Side-chain swaps in a minibinder against complement C1q and tumor necrosis factor-related protein 9

The target was complement C1q and tumor necrosis factor-related protein 9 from the spiny-rayed fishes, Acanthomorphata, possibly just one domain of it.

Target sequence: MDPGRGDNSGEGSAYAEGVVAFTAKLAQADSYPCHTGVLKFANVSINEGDAYNPETGIFTCPVDGFYHFMVHMSVYGRAQCAICKNGDTVVSLYHTSLPDKCSQVASVSGVVKLAQNDKVWVSTWGPGRNDFFTSPDNESIFVGYRLG

The starting design, a 67-residue minibinder: HKGGPMKIYPFNISVNIRDEETGKNVLVVGPMRFESDADSINDLDNDALDESAEKVARRIIRERRAQ

The two are predicted to dock like this:
């Protein structure tokens, strides 16, 4: 019995029970790495609904609906990544800096219709040379939330 | 390469590039449809991607200037 409740818990609070949202960042140890495959955004600040797994980098859809995902990458030179659903590309990003490398941010986002247990992640593509980095002033962020 | 069929690889591109008229770096974003005989996105040539991305970015800069 939870103290401080005067009635049946949960009956008047559908708003809090419906939230699915996460914000996750690459860990500070990633500096100018050559990342390939699924990017693991391990530094989680928000994970309402517990649908994002920081150990795998994979979001698993808990409730059918439309979801918005965004990836924001800090990059020194080139970035080749995509938001993927069940292994298929939803949106793909190619960022480059010409003629010389410099620090920048590059972003891509998309809305995806998901069924329960569908999986979404950020993956690299191409020959595997990406110039992602993390520092106190330069973050790489993966965000997702349910629209309805 | 072996000369397989040409394919179209669509991207959202982001290019940091110097605008020669202003001398300032600008970030140009837009779509690119990249043509290649590679069998897979994972086999694309980064130098060729950079060359194509530069052409797209330069065209966008010119179009903005003409408005």

The site centered on the target strand from Val91 to Leu98, with Arg78, Gln80, Trp125 and the following loop on one flank, and Cys102, Gln104 and Val108 on the other. Residues numbered 78 and above here are the target's, and the rest are the binder's. All structures and outcomes were computed, and none of these binders was made or assayed.

In the starting model, the binder's first strand paired with that target strand through the backbones of Asn12, Ser14 and Asn16. Its second strand, a loop and its first helix added side-chain contacts. Each trial altered the best design so far, the incumbent, and was judged against it.

Trial 1 put serine in place of Asn42 and aspartate in place of Asn46. Asn42, in the loop, had hydrogen-bonded to the target's Gly126 backbone, while Asn46, in the helix, lay against Arg78 and Pro127 and bonded to Gln80. The pair was predicted to impair binding. No reliable pose emerged, and neither swap could be singled out.

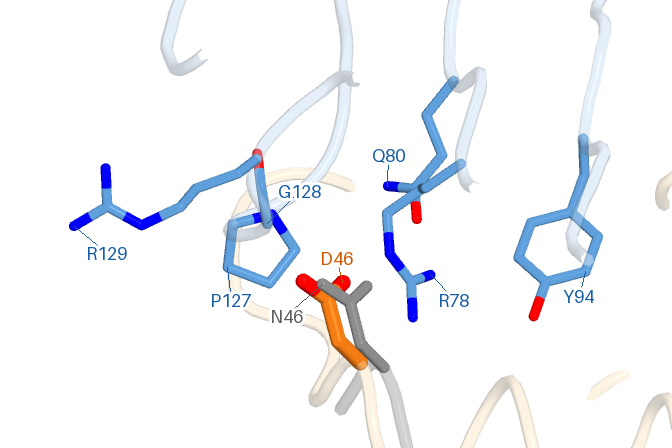
Aspartate (orange) in place of Asn46 (gray), with target residues including Arg78, Gln80 and Pro127 in blue. Here and below, any dashes link polar atoms that lie close in one sampled model; the text counts only contacts that most of the models share.

Trial 2 tried glutamate in place of Asp50, a helix residue that hydrogen-bonded to the target's Tyr94 and Thr96 and touched Leu98. The swap was predicted to be tolerated, without gain, and was not kept. The longer acid formed a salt bridge with Arg78 but gave up the Tyr94 bond, and the binder's Asn12 lost its bonds to Ser92, so gains and losses may have cancelled.

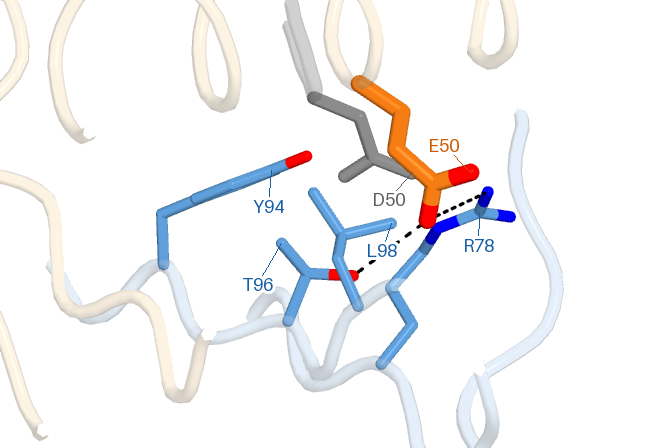
Glutamate in place of Asp50, with the target's Arg78, Tyr94, Thr96 and Leu98.

Trial 3 placed phenylalanine in place of Asn46, the partner of the target's Gln80. The modelled interface deteriorated, and the binder could not be placed with confidence. A ring cannot reproduce the amide's hydrogen bond and may also have been too bulky.

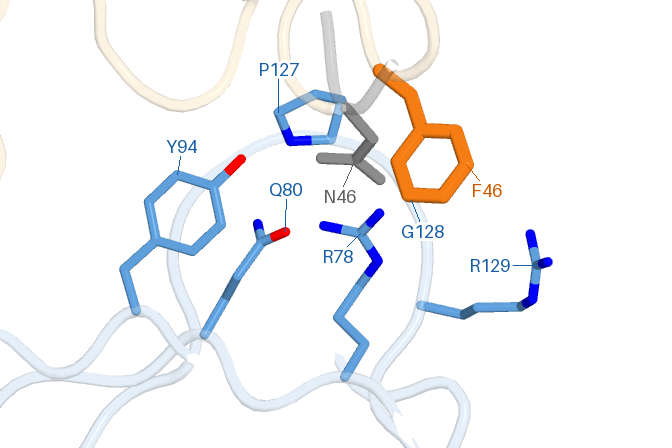
Phenylalanine in place of Asn46, near the target's Arg78, Gln80 and Pro127.

Trial 4 combined aspartate in place of Asn42, the Gly126 contact, with tyrosine in place of Leu49, which rested on the target's Tyr94 and Trp125 from the helix. This variant was expected to be a far weaker binder. Its pose was uncertain; tyrosine might have crowded the two target rings, but this trial could not separate the swaps.

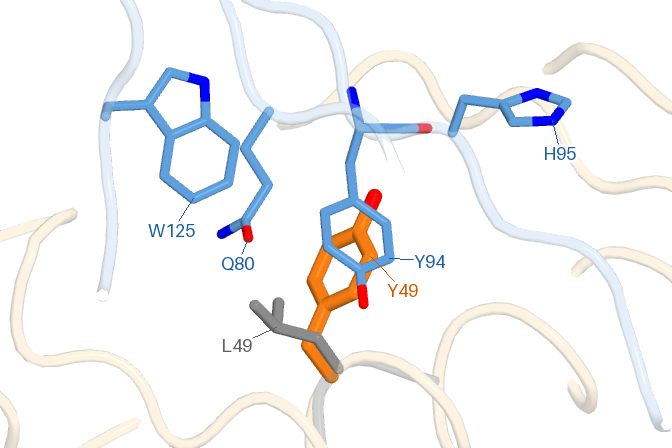
Tyrosine in place of Leu49, overlaid on the earlier pose beside the target's Tyr94 and Trp125.

Trial 5 put glycine in place of Ser14 and serine in place of Asp50. Ser14 had paired with the target's Tyr94 and Thr96 and bonded to His95, while Asp50 reached Tyr94 and Thr96 from the helix. The modelled interaction got much weaker, leaving no dependable pose. Glycine may have loosened the strand, and serine may have been too short to stand in for the acid.

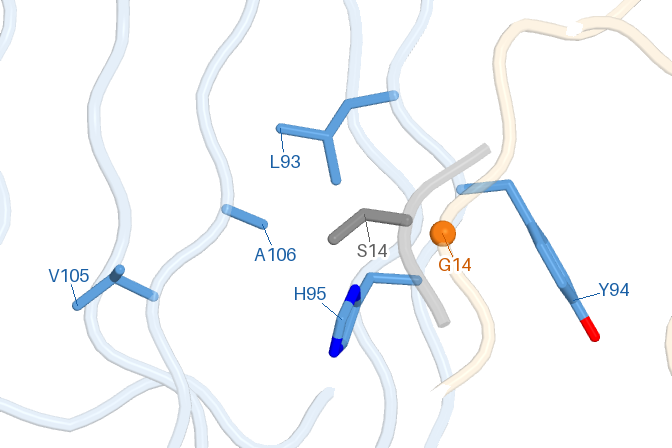
Glycine in place of Ser14, near the target's Tyr94, His95 and Ala106.

Trial 6 brought leucine in place of Phe11 and aspartate in place of Asn42. From the first strand, Phe11 had covered the target's Ser92, Tyr94 and Trp125, while Asn42 held Gly126. Together the swaps were predicted to improve binding, and this became the incumbent. Leu11 touched only Trp125 and Asp42 kept the Gly126 bond, so the contacts at these positions did not explain the gain. The result did point to tyrosine as the likelier problem in trial 4.

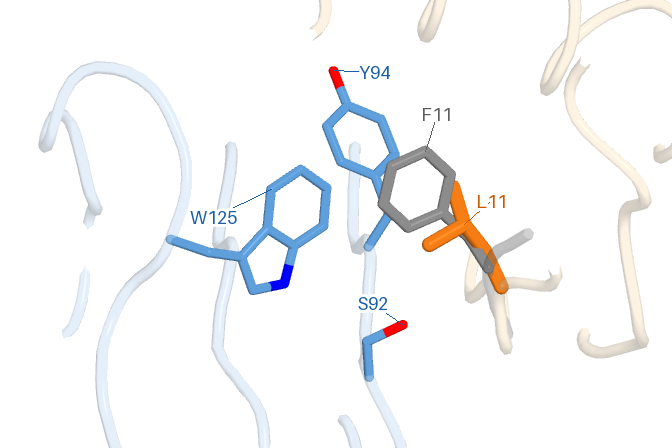
Leucine in place of Phe11, with the target's Ser92, Tyr94 and Trp125.

Trial 7 tested tyrosine in place of Asn16 and valine in place of Asp50. Asn16 had paired with the target's Thr96 and Leu98, bonded to Ser97 and nestled against Cys102 and Gln104; in this incumbent, Asp50 also had a salt bridge with Arg78. The combination was predicted to be severely damaging. No trustworthy pose remained, and the loss of either polar group could have been responsible.

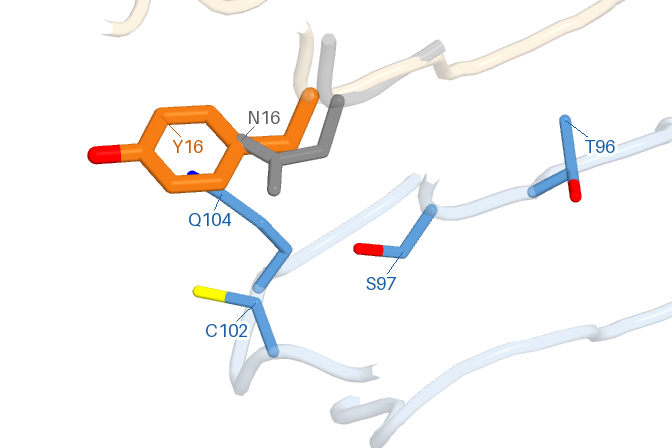
Tyrosine in place of Asn16, overlaid on the earlier pose near the target's Ser97, Cys102 and Gln104.

Trial 8 used isoleucine in place of Glu54, which leaned from the helix onto the target's Leu98. The modelled interaction got weaker. Isoleucine still met Leu98, so the contacts offered no explanation, although a beta-branched residue may have suited the helix less well.

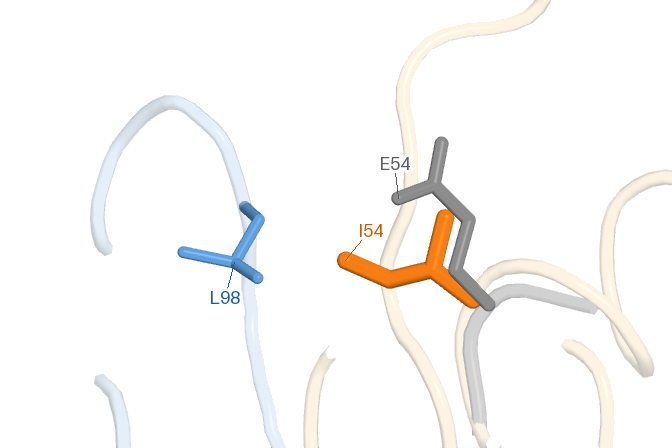
Isoleucine in place of Glu54, beside the target's Leu98.

Trial 9 put methionine in place of Leu49, against the target's Tyr94 and Trp125. The modelled interaction stayed about as strong, and the incumbent remained. Methionine touched both rings, suggesting that a flexible aliphatic chain could do the same job, though the binder's Asn12 lost its backbone pairing with Ser92.

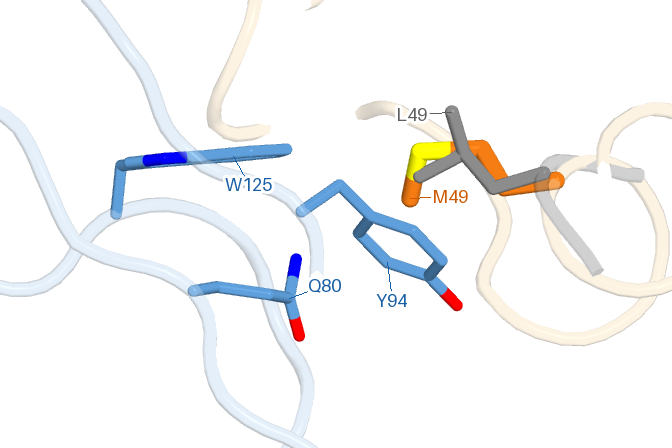
Methionine in place of Leu49, with the target's Gln80, Tyr94 and Trp125.

Trial 10 joined glutamate in place of Asn16, which bonded to the target's Ser97, with threonine in place of Asp42, which bonded to Gly126. The modelled interface deteriorated sharply. Glu16 kept the strand pairing but bonded to Gln104 instead of Ser97, and Thr42 exchanged the Gly126 bond for contact with Trp125. Either lost bond might have mattered.

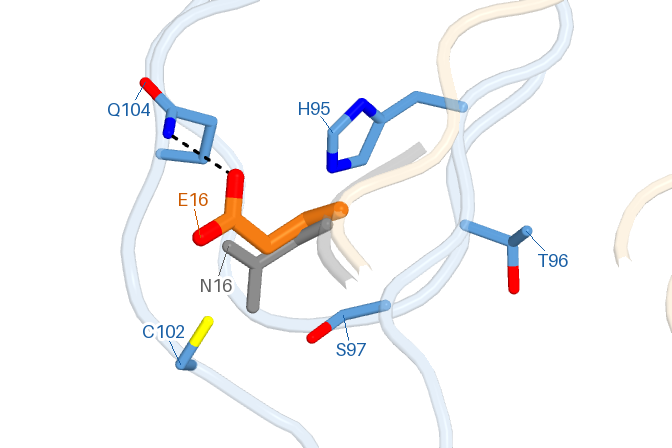
Glutamate in place of Asn16, near the target's Ser97, Cys102 and Gln104.

Trial 11 tried threonine in place of Asn46, then touching the target's Arg78 and Pro127 and bonding to Gln80 and, through its backbone, Tyr94. The variant was expected to be a weaker binder. Threonine only grazed those residues, probably for lack of reach, and the binder's Leu27 came away from Gln104.

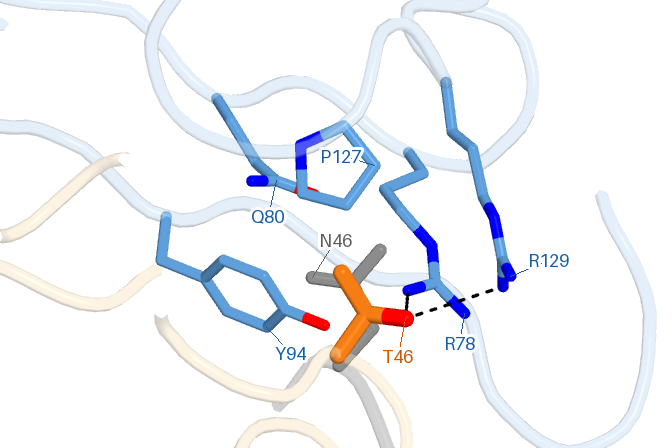
Threonine in place of Asn46, near the target's Arg78, Gln80, Tyr94 and Pro127.

Trial 12 introduced glycine in place of Ile41, a loop residue lying on the target's Trp125. This was predicted to be tolerated, though it did not displace the incumbent. Glycine merely brushed Trp125 and Gly126, implying that the isoleucine had contributed little.

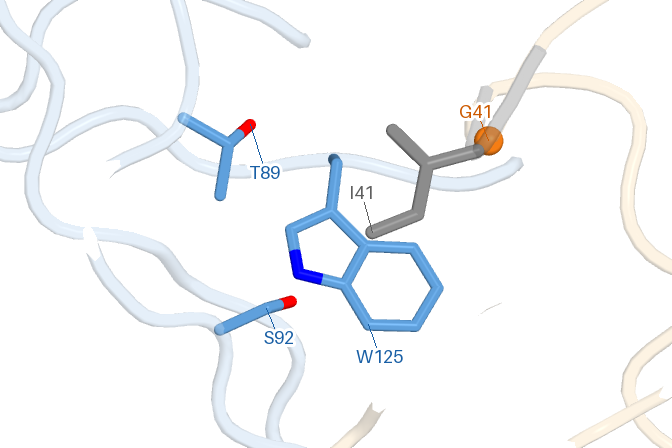
Glycine in place of Ile41, with the target's Thr89, Ser92 and Trp125.

Trial 13 put glutamine in place of Ile41, at the same Trp125 contact. The modelled interface improved, and the swap was carried forward. Glutamine stayed against the ring and added a hydrogen bond to the target's Ser92, the likely source of the gain.

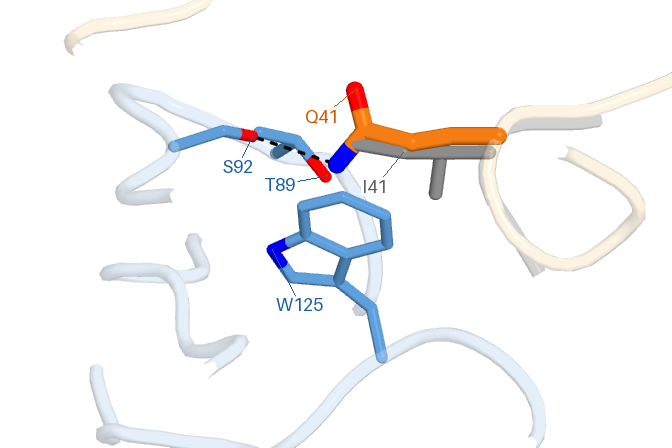
Glutamine in place of Ile41, with the target's Thr89, Ser92 and Trp125.

Trial 14 changed the first strand, with asparagine in place of Leu11, which touched the target's Trp125, and threonine in place of Ile13, which skimmed Tyr94. The pair was predicted to impair binding greatly. The model settled on no clear pose, perhaps because this face of the strand needed nonpolar side chains beside the target's rings or for its own fold.

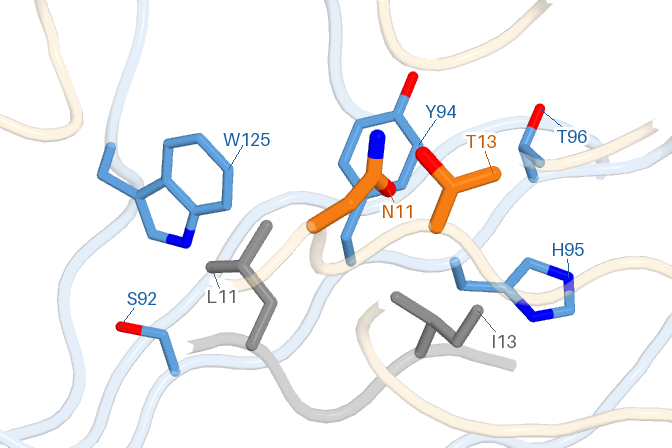
Asparagine in place of Leu11 and threonine in place of Ile13, overlaid on the earlier pose near the target's Tyr94 and Trp125.

Trial 15 tested aspartate in place of Ser14, the mid-strand partner of the target's His95. The modelled interaction got far weaker. Asp14 kept the local contacts, and new packing appeared on Tyr94 and Leu98, but the binder's Asn12 lost its pairing with Ser92 and Tyr94. The larger, charged side chain may have shifted the strand enough to unzip that end.

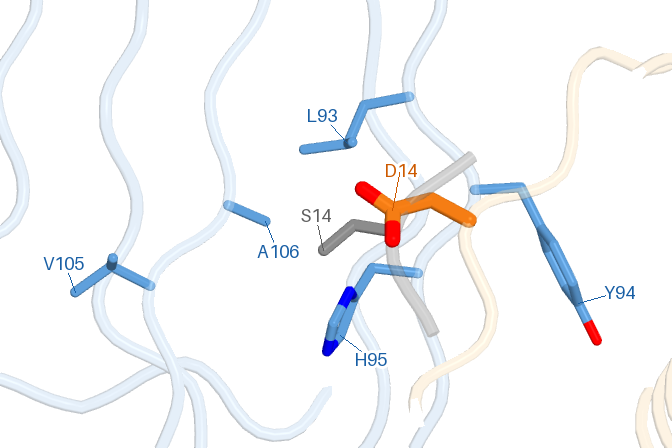
Aspartate in place of Ser14, near the target's Tyr94, His95 and Ala106.

Trial 16 put glutamine in place of Asn12 and glutamate in place of Lys24. Asn12 had paired with the target's Ser92 and Tyr94 and touched Val108, whereas Lys24, on the second strand, had no lasting contact. This variant was expected to be a stronger binder and became the incumbent. Gln12 kept the pairing and the Val108 contact but dropped a side-chain bond to the Ser92 backbone, and Glu24 found no steady partner. The contacts left the gain unexplained, and neither swap could take sole credit.

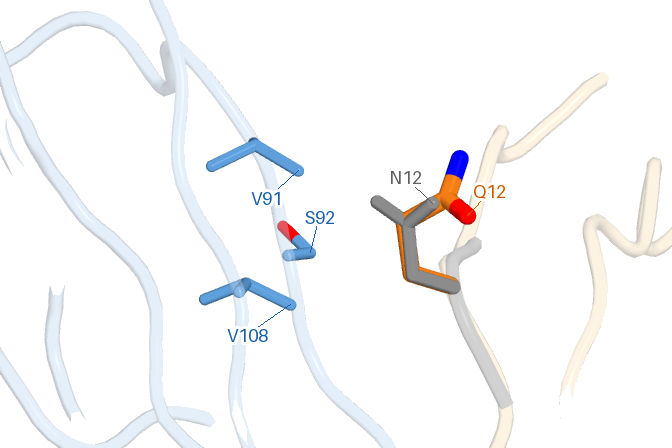
Glutamine in place of Asn12, with the target's Val91, Ser92 and Val108.

Trial 17 combined arginine in place of Gln12, paired with the target's Ser92 and Tyr94, and lysine in place of Gln41, which met Ser92 and Trp125. The swaps were predicted to be highly damaging. Lys41 retained both contacts, but Arg12 lost the pairing and scarcely reached Tyr94. That made arginine the likelier cause, although neither swap was tried alone.

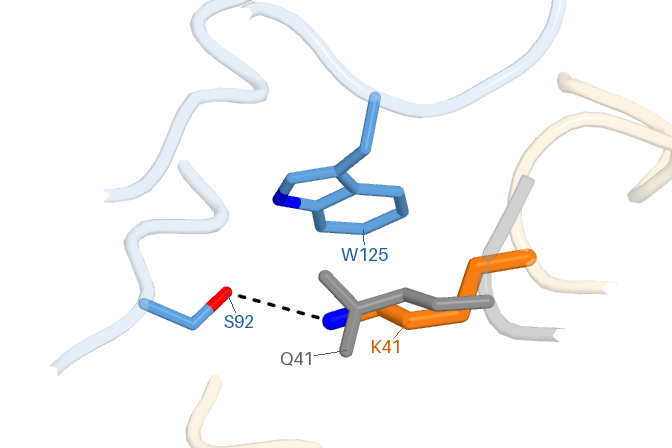
Lysine in place of Gln41, with the target's Ser92 and Trp125.

Trial 18 tried tyrosine in place of Asn16 on its own, where the amide sat among the target's Ser97, Cys102 and Gln104. The modelled interface deteriorated badly, with no convincing pose. The ring was probably too large for this spot, and it could have sufficed to cause the loss in trial 7.

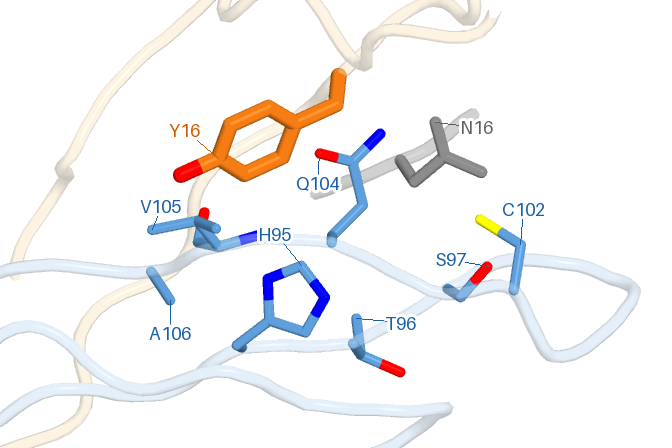
Tyrosine in place of Asn16, overlaid on the earlier pose beside the target's Ser97, Cys102 and Gln104.

The best design was the incumbent from trial 16, carrying Leu11, Gln12, Glu24, Gln41 and Asp42. It had a confidently modelled interface and was expected to be a far stronger binder than the start.

Final sequence: HKGGPMKIYPLQISVNIRDEETGENVLVVGPMRFESDADSQDDLDNDALDESAEKVARRIIRERRAQ

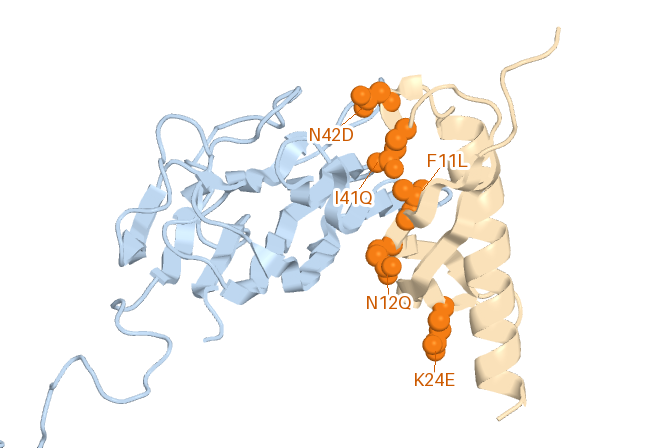
The whole final complex, with the target pale blue, the binder pale orange and the side chains that differ from the start as orange spheres.

Overall, the predictions favored a binder strand paired with the target from Ser92 to Leu98, with small, neutral polar residues at 14 and 16 (serine and asparagine) and an amide at 12. Beside the target's Tyr94 and Trp125, they favored leucine at binder position 11, leucine or methionine at 49, and a glutamine at 41 that also reached Ser92. The binder's polar anchors were Asp42 for the Gly126 backbone, Asn46 for Gln80, and an acid at 50 for Arg78 and Thr96.

As single swaps, the predictions disfavored aspartate at 14, tyrosine at 16, phenylalanine or threonine at 46, and isoleucine at 54. Arginine at 12, glycine at 14, glutamate at 16, polar residues at 11 and 13, serine or threonine at 42, tyrosine at 49 and loss of the acid at 50 were also suspect, though seen only in pairs. In these models, extra packing did not make up for a strand that had come unpaired at one end.